# Designing a minibinder against a JAB domain-containing protein

The target is a JAB domain-containing protein from Xanthomonadaceae.

Target sequence: MNRFAVGTLLAATVSLLPFHASAAPPQPVGEFVSEPGEALNDFLLRIAPALDQHTRESGHEVCGMVAQSAGSERFGVRLGSTKGAMTCSMSRSNVPDGMHALNVSIHSHPHTRSVFPTSADVSFYAENPMVSGRMVKRGRPEKVGGAYFSGGDYAAGPGYLVAEGQVLYQEGKGTERNLGNFTLTPGLLAQTN

Starting binder sequence: MATYEEKADALARAFGALPEEERRAHIEKLRRQGFDPEKLTLGQIAFIYFSRKNGIAIFSSLD

Predicted starting complex, target first:
């Protein structure tokens, strides 16, 4: 008799934990794959305008998980939006077909320091109250961060941030660094399509 | 839908039911990542644990 099978069945009954595991599938924003031999940081700097442009045009945050091909030849990211002005979420396995997720993310922040929450933001904080310790409301503007990582961003683990014309990286508090800038040149914004 | 307090309590209870060595390892990992666990609520500590365990990435500009 395999006692492990019984233990596995009992563990499955605890799946009612209060943590909301279902992030609604994000709206597709774009899917990108690196060139052969392209370094990860160069790849992410190259795609950062796509996150920035979507957030500017829609008012919504964009996020994605960094992935790598089986042969380690390519990096990839499947970008999505959960239509939050100040939030974004997804499964860590939401990556291009044929790739495996790395333990690194990328996301964007709002282009302004104050936003009105969307209905997606309201639902986000209602389903994940521990992220901020408070709720938000559609009719009440919220102060939001610019080119810095929030406590929630550190909690998500290592990641890249696209904000205020910069790409930042962190792998814990005190490790932050700027990898490059892309909004210092107006012509760069014109090239982001 | 459960209130903030109900969700916080349920998360804290679920985390507290984990083996002691698993709880300690998580808290030590938080310290290495620059958190001060004594400034987090137990519900917040648990939230970070379970979101990572369940493979969900959550990003918020509020802070």
């Amino acid at each position: 008799m395999n006692r492990f099978a019984v233990g596995t069945l009992l563990a499955a009954t605890v799946s009612l934990l209060p943590f909301h595991a279902s992030a609604a599938p994000p709206q597709p924003v774009g899917e990108f794959v690196s060139e052969p031999g392209e370094a990860l940081n160069d790849f992410l700097l190259r795609i950062a305008p796509a996150l920035d442009q979507h957030t500017r045009e829609s008012g919504h945050e964009v996020c994605g998980m960094v992935a790598q091909s089986a042969g380690s030849e390519r990096f990839g990211v499947r970008l999505g939006s959960t239509k939050g002005a100040m939030t974004c979420s997804m499964s860590r396995s939401n990556v291009p077909d044929g790739m495996h997720a790395l333990n690194v993310s990328i996301h964007s922040h709002p282009h302004t320091r104050s936003v009105f929450p969307t209905s997606a933001d309201v639902s986000f904080y209602a389903e994940n109250p521990m992220v901020s310790g408070r709720m938000v409301k559609r009719g009440r503007p919220e102060k939001v961060g610019g080119a810095y990582f929030s406590g929630g961003d550190y909690a998500a683990g290592p990641g890249y941030l696209v904000a205020e014309g910069q790409v930042l990286y962190q792998e814990g508090k005190g490790t932050e660094r700027n990898l490059g800038n892309f909004t210092l040149t107006p012509g760069l914004l014109a090239q982001t399509n | 839908m459960a209130t903030y307090e109900e969700k916080a309590d349920a998360l804290a209870r679920a985390f507290g039911a984990l083996p002691e060595e698993e709880r300690r390892a998580h808290i030590e990992k938080l310290r290495r990542q620059g958190f001060d666990p004594e400034k987090l609520t137990l519900g917040q500590i648990a939230f970070i644990y379970f979101s990572r365990k369940n493979g969900i990435a959550i990003f918020s500009s509020l802070d």

Every structure and binding outcome here is computed from a prediction of the interface, not measured.

## Trial 1: F47V and S51D

Problem: In binder helix 3, F47 rests against target F19, N128, M130 and V131, and S51 also touches F19. Do F47V and S51D reduce predicted binding?

Solution: Yes, they reduce it, and the starting design remains the incumbent. The variant cannot be placed reliably on the target. Losing the ring or putting a charge beside target F19 could each spoil hydrophobic packing.

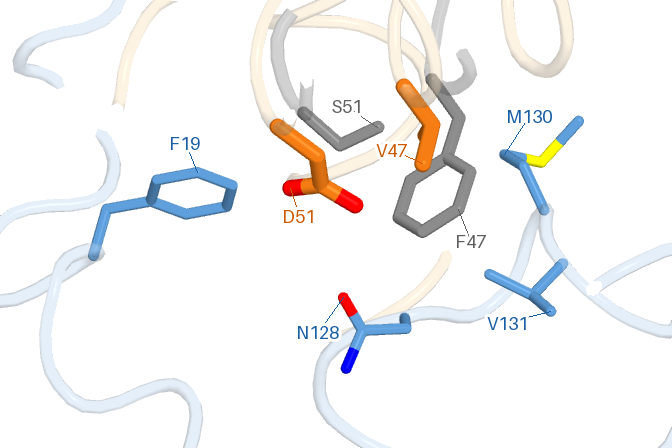
F47V and S51D near target F19, N128, M130 and V131, with old side chains gray, new ones orange and target residues blue. Dashes in these pictures mark polar contacts in a single prediction; some don't hold up in repeat predictions, and the text doesn't count them.

## Trial 2: Y4I

Problem: Y4, in binder helix 1, lies against target P129, M130 and G133. Is predicted binding increased, decreased or unchanged by Y4I?

Solution: Essentially unchanged, so the incumbent stays. Isoleucine keeps target P129 and G133 while trading M130 for R134 and M135, suggesting that this patch needs no aromatic ring.

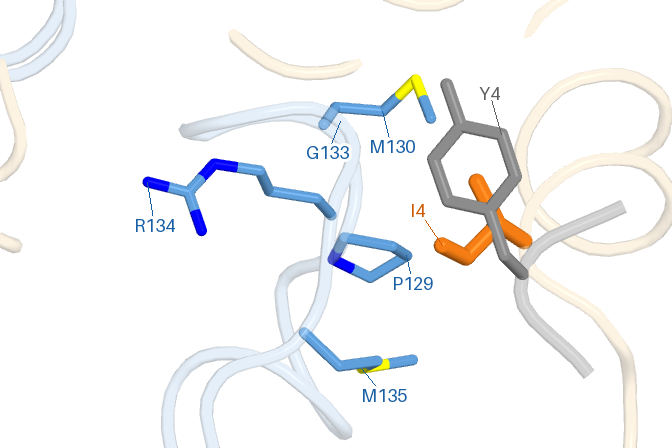
Y4I beside target P129, M130, G133, R134 and M135.

## Trial 3: K7E and I48L

Problem: K7, in binder helix 1, forms a salt bridge with target E127, hydrogen-bonds to the A126 backbone and touches P129. Binder I48, in helix 3, contacts target A155. Should K7E and I48L go into affinity maturation?

Solution: No; they are predicted to undermine binding, and no dependable bound arrangement emerges. Glutamate may repel target E127, or leucine may fit poorly against A155; this trial cannot separate the two.

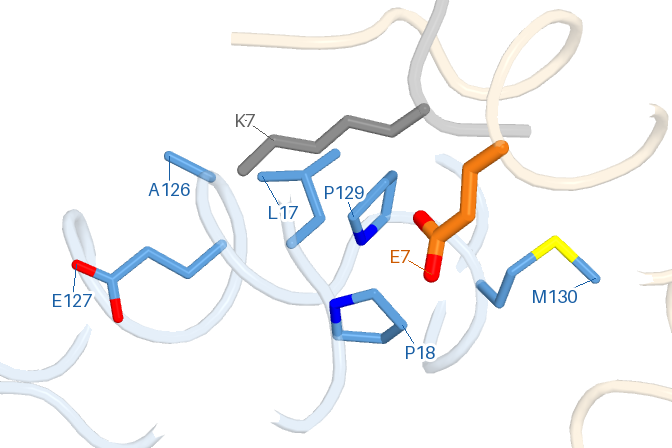
K7E near target A126, E127 and P129.

## Trial 4: A57N and I58A

Problem: On the binder's strand, A57 pairs backbones with target M90 and touches R92, while I58 contacts target F19 and F124. Does the variant with A57N and I58A lose predicted affinity?

Solution: Yes, affinity is expected to fall, and both swaps are dropped. The modelled complex is too uncertain to show new contacts. Alanine plausibly leaves a gap beside the two target rings, though asparagine could also contribute.

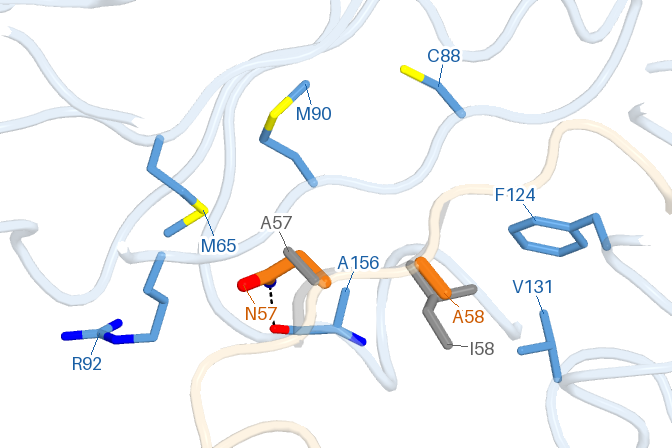
A57N and I58A near target M90, R92 and F124.

## Trial 5: A57Y

Problem: Binder A57 offers only a methyl side chain where the strand meets target M90 and R92. Does A57Y reduce predicted binding?

Solution: No, it increases it, and this variant becomes the incumbent. Tyrosine keeps both contacts and reaches target M65 and A156, probably filling space that alanine leaves empty. Elsewhere, binder R52 gains a hydrogen bond to the target Y154 backbone, and binder I56 and I58 meet target S91 and N128, respectively.

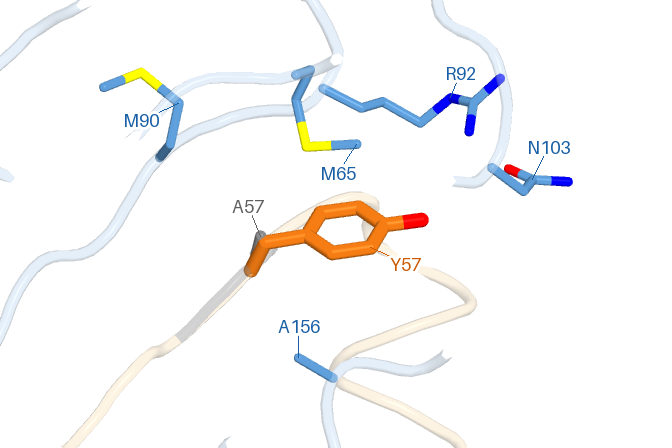
A57Y among target M65, M90, R92 and A156.

## Trial 6: K7R and D63R

Problem: In the incumbent, K7 hydrogen-bonds to the backbone of target A126 and E127 and touches P129. The binder's last residue, D63, pairs backbones with target K143. How would you classify the predicted effect of K7R with D63R?

Solution: Binding is about unchanged, and neither swap is kept. Binder R7 retains target E127 and P129. Binder R63 holds the backbone bond and lies along target K143, V144 and Y148, but nearby target R113 is also positive, which may cancel any benefit.

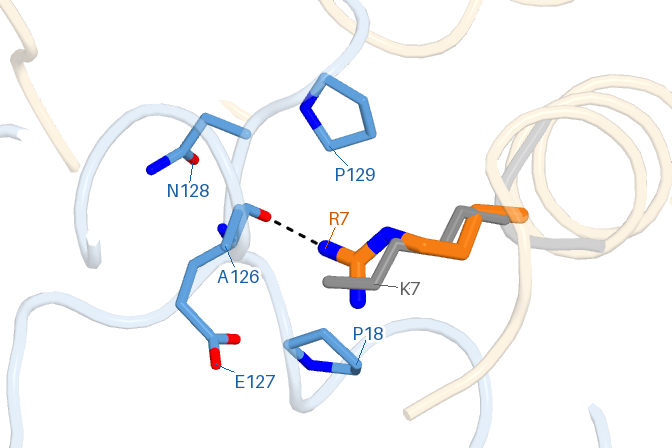
K7R beside target A126, E127 and P129.

## Trial 7: A14S and I56L

Problem: Binder A14, in helix 1, has no lasting target contact, and I56, on the strand, touches target S91. Do A14S and I56L belong in affinity maturation?

Solution: They are optional; predicted binding seems unaffected, and the incumbent stands. Serine hydrogen-bonds to the target A11 backbone, leucine meets target F19 instead of S91, and binder Y57 bonds to target N103. These new contacts bring no evident advantage.

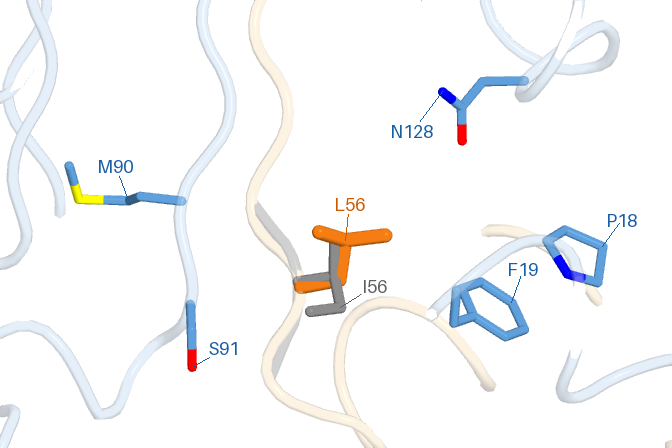
I56L near target F19, M90 and S91.

## Trial 8: S51G and L62Q

Problem: Binder S51 touches target F19, while L62, in the binder's tail loop, nestles among target M86, Y125, S132, R134 and E142. Does the variant with S51G and L62Q lose affinity?

Solution: Yes, predicted affinity drops, so the pair is discarded. Glycine only grazes target H20. Glutamine hydrogen-bonds to target S132 but loses E142. Binder S60 gains a bond to target S150 but loses F124 and its bond to Y125, and binder L11 leaves target P18. Glycine may loosen helix 3, or glutamine may be too polar for leucine's site.

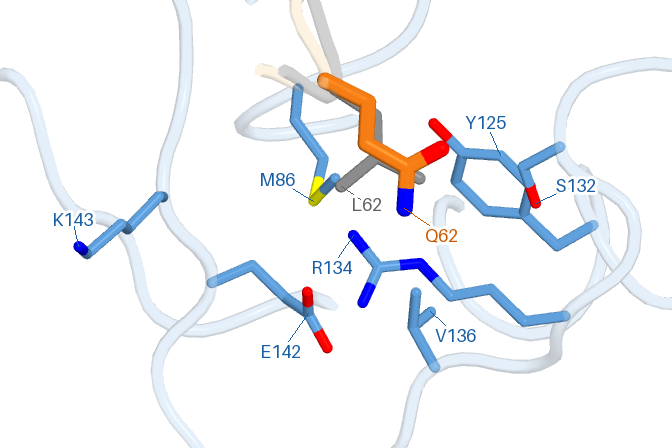
L62Q among target M86, Y125, S132 and R134.

## Trial 9: I58L and S61N

Problem: Binder I58 contacts target F124 and N128. Just past the strand, binder S61 hydrogen-bonds to target E61 and the M86 and G145 backbones, and touches H109. Do I58L and S61N reduce binding?

Solution: No, they greatly increase predicted binding, and both join the incumbent. Leucine adds target V131, while asparagine keeps serine's partners and also presses against target M86 and V144. The backbones of binder R52 and K53 now bond to target R92, and binder K7 meets target M130, although binder I56 leaves target S91. The strand and tail probably seat more snugly, but neither swap can be credited alone.

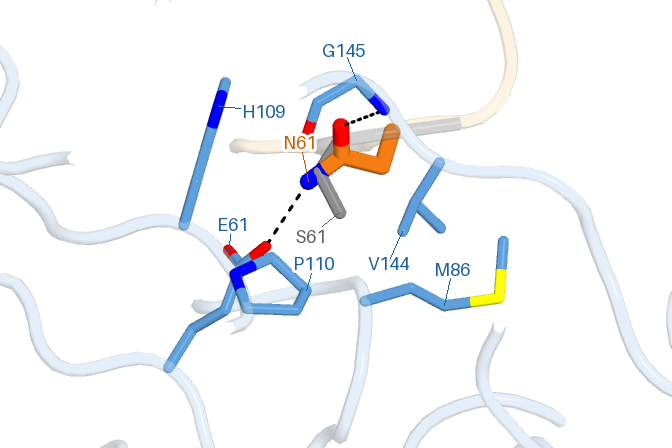
S61N among target E61, M86, H109, V144 and G145.

## Trial 10: K7W

Problem: Binder K7 now touches only target M130. Does K7W leave predicted binding increased, decreased or unchanged?

Solution: About unchanged, so lysine stays. Tryptophan covers target P18, P129 and M130 without evident gain, and a positive charge appears dispensable here.

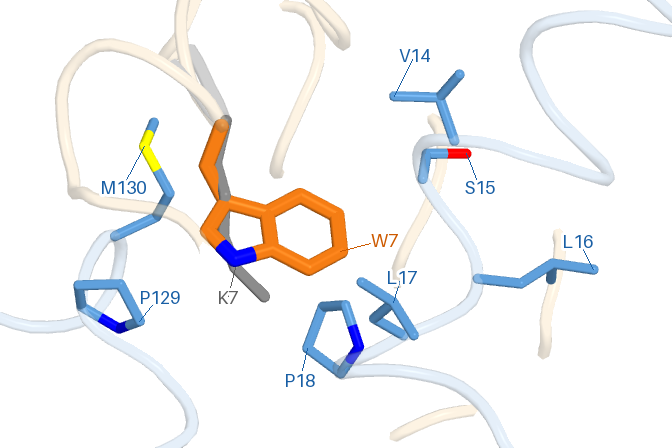
K7W near target P18, P129 and M130.

## Trial 11: S60F

Problem: On the binder's strand, S60 sits against target F124 and Y125, hydrogen-bonding to Y125 and, through its own backbone, to S150. Should S60F go into affinity maturation?

Solution: No; it is predicted to undermine binding severely. The ring contacts target F124, V131 and G152, but the Y125 bond disappears. Despite some gains elsewhere, binder Y4 loses target G133, and binder K7 and A8 lose target M130. A rigid ring that cannot replace the hydrogen bond probably shifts the binder.

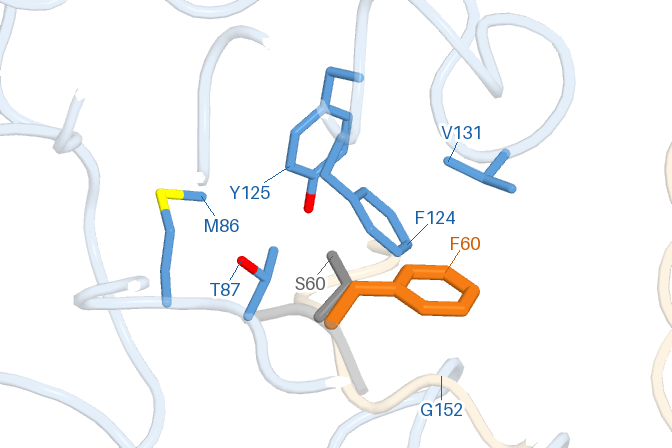
S60F beside target F124, Y125, V131 and G152.

## Trial 12: K7H

Problem: Back in helix 1, binder K7 leans on target M130. Does the K7H variant lose affinity?

Solution: No, predicted affinity is preserved, and the incumbent is retained. Like tryptophan, histidine touches target P18, P129 and M130, which suggests a tolerant position.

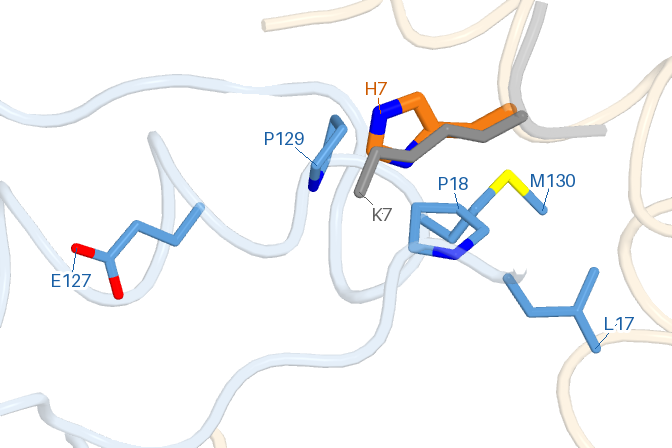
K7H near target P18, P129 and M130.

## Trial 13: N61D

Problem: Binder N61 hydrogen-bonds to target E61, M86 and G145 and touches H109 and V144. Does N61D reduce binding?

Solution: No, modelled binding holds, though asparagine is kept. Aspartate retains target M86 and V144, loses H109 and the bonds to E61 and G145, and puts a negative charge near E61. The contacts do not explain this tolerance.

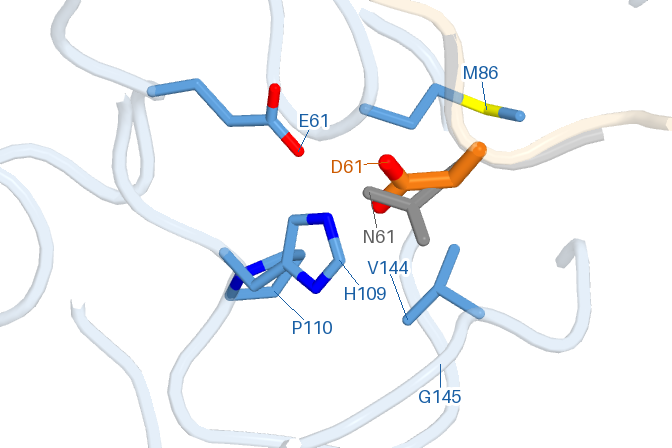
N61D among target E61, M86, H109 and V144.

## Trial 14: R13F

Problem: R13, in binder helix 1, makes no consistent contact with the target. How would you classify the effect of R13F on predicted binding?

Solution: Roughly unchanged, and the swap is left out. Phenylalanine finds no stable partner either, so the position probably lies outside the interface.

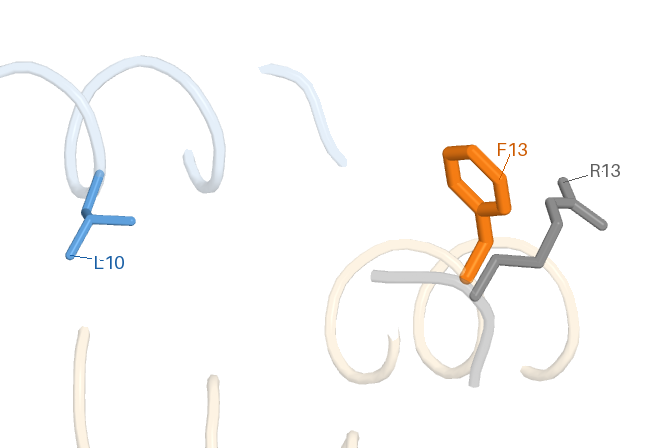
R13F shown with target L10.

## Trial 15: S60Q

Problem: Binder S60 contacts target F124 and hydrogen-bonds to Y125 and S150. Should S60Q go into affinity maturation?

Solution: It is optional; computed binding seems unaffected, and serine stays. Glutamine keeps those contacts and adds target V131, while binder N61 gains a bond to target H109. Comparison with phenylalanine suggests that a larger residue fits if it is flexible and still bonds to target Y125.

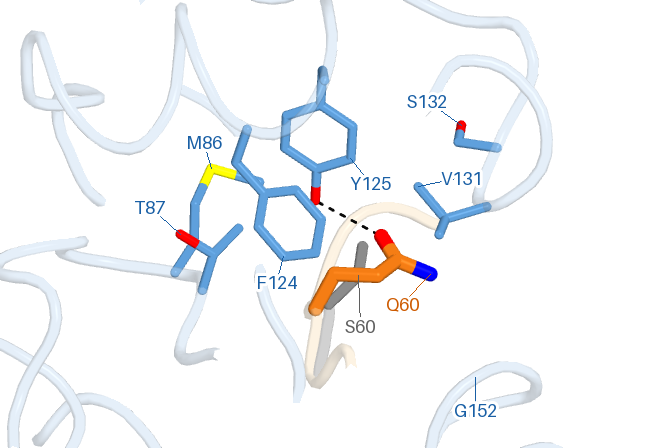
S60Q beside target F124, Y125 and V131.

## What this target wants from a binder

The best design carries A57Y, I58L and S61N, and is predicted to bind far better than the starting one.

Final binder sequence: MATYEEKADALARAFGALPEEERRAHIEKLRRQGFDPEKLTLGQIAFIYFSRKNGIYLFSNLD

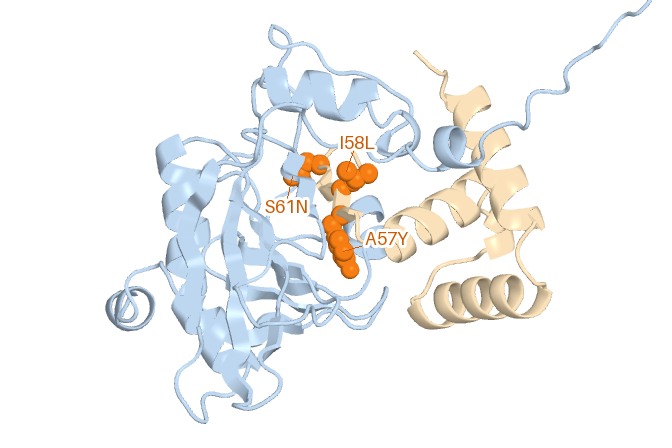
The final complex, with the target pale blue, the binder pale orange and the A57Y, I58L and S61N side chains as orange spheres.

The predictions favor a binder strand that pairs with the backbone of target C88 and M90 and carries substantial side chains: tyrosine at 57 toward target M65 and A156, leucine at 58 against target F124 and V131, and F59, never varied, against target C63 and H107. Binder position 60 seems to need a hydrogen-bonding partner for target Y125. Asparagine or aspartate suits binder position 61, at least alongside L58.

The models also favor keeping binder F47 against target F19, M130 and V131, and binder L62 against target M86 and Y125, although that evidence comes from paired swaps. Binder positions 4, 7, 13, 14 and 56 accept some changes without predicted gain.

The clearest thing to avoid is phenylalanine at binder position 60. Paired swaps also caution against shrinking 47 or 58, and against glutamate at 7, leucine at 48, aspartate or glycine at 51, asparagine at 57 and glutamine at 62.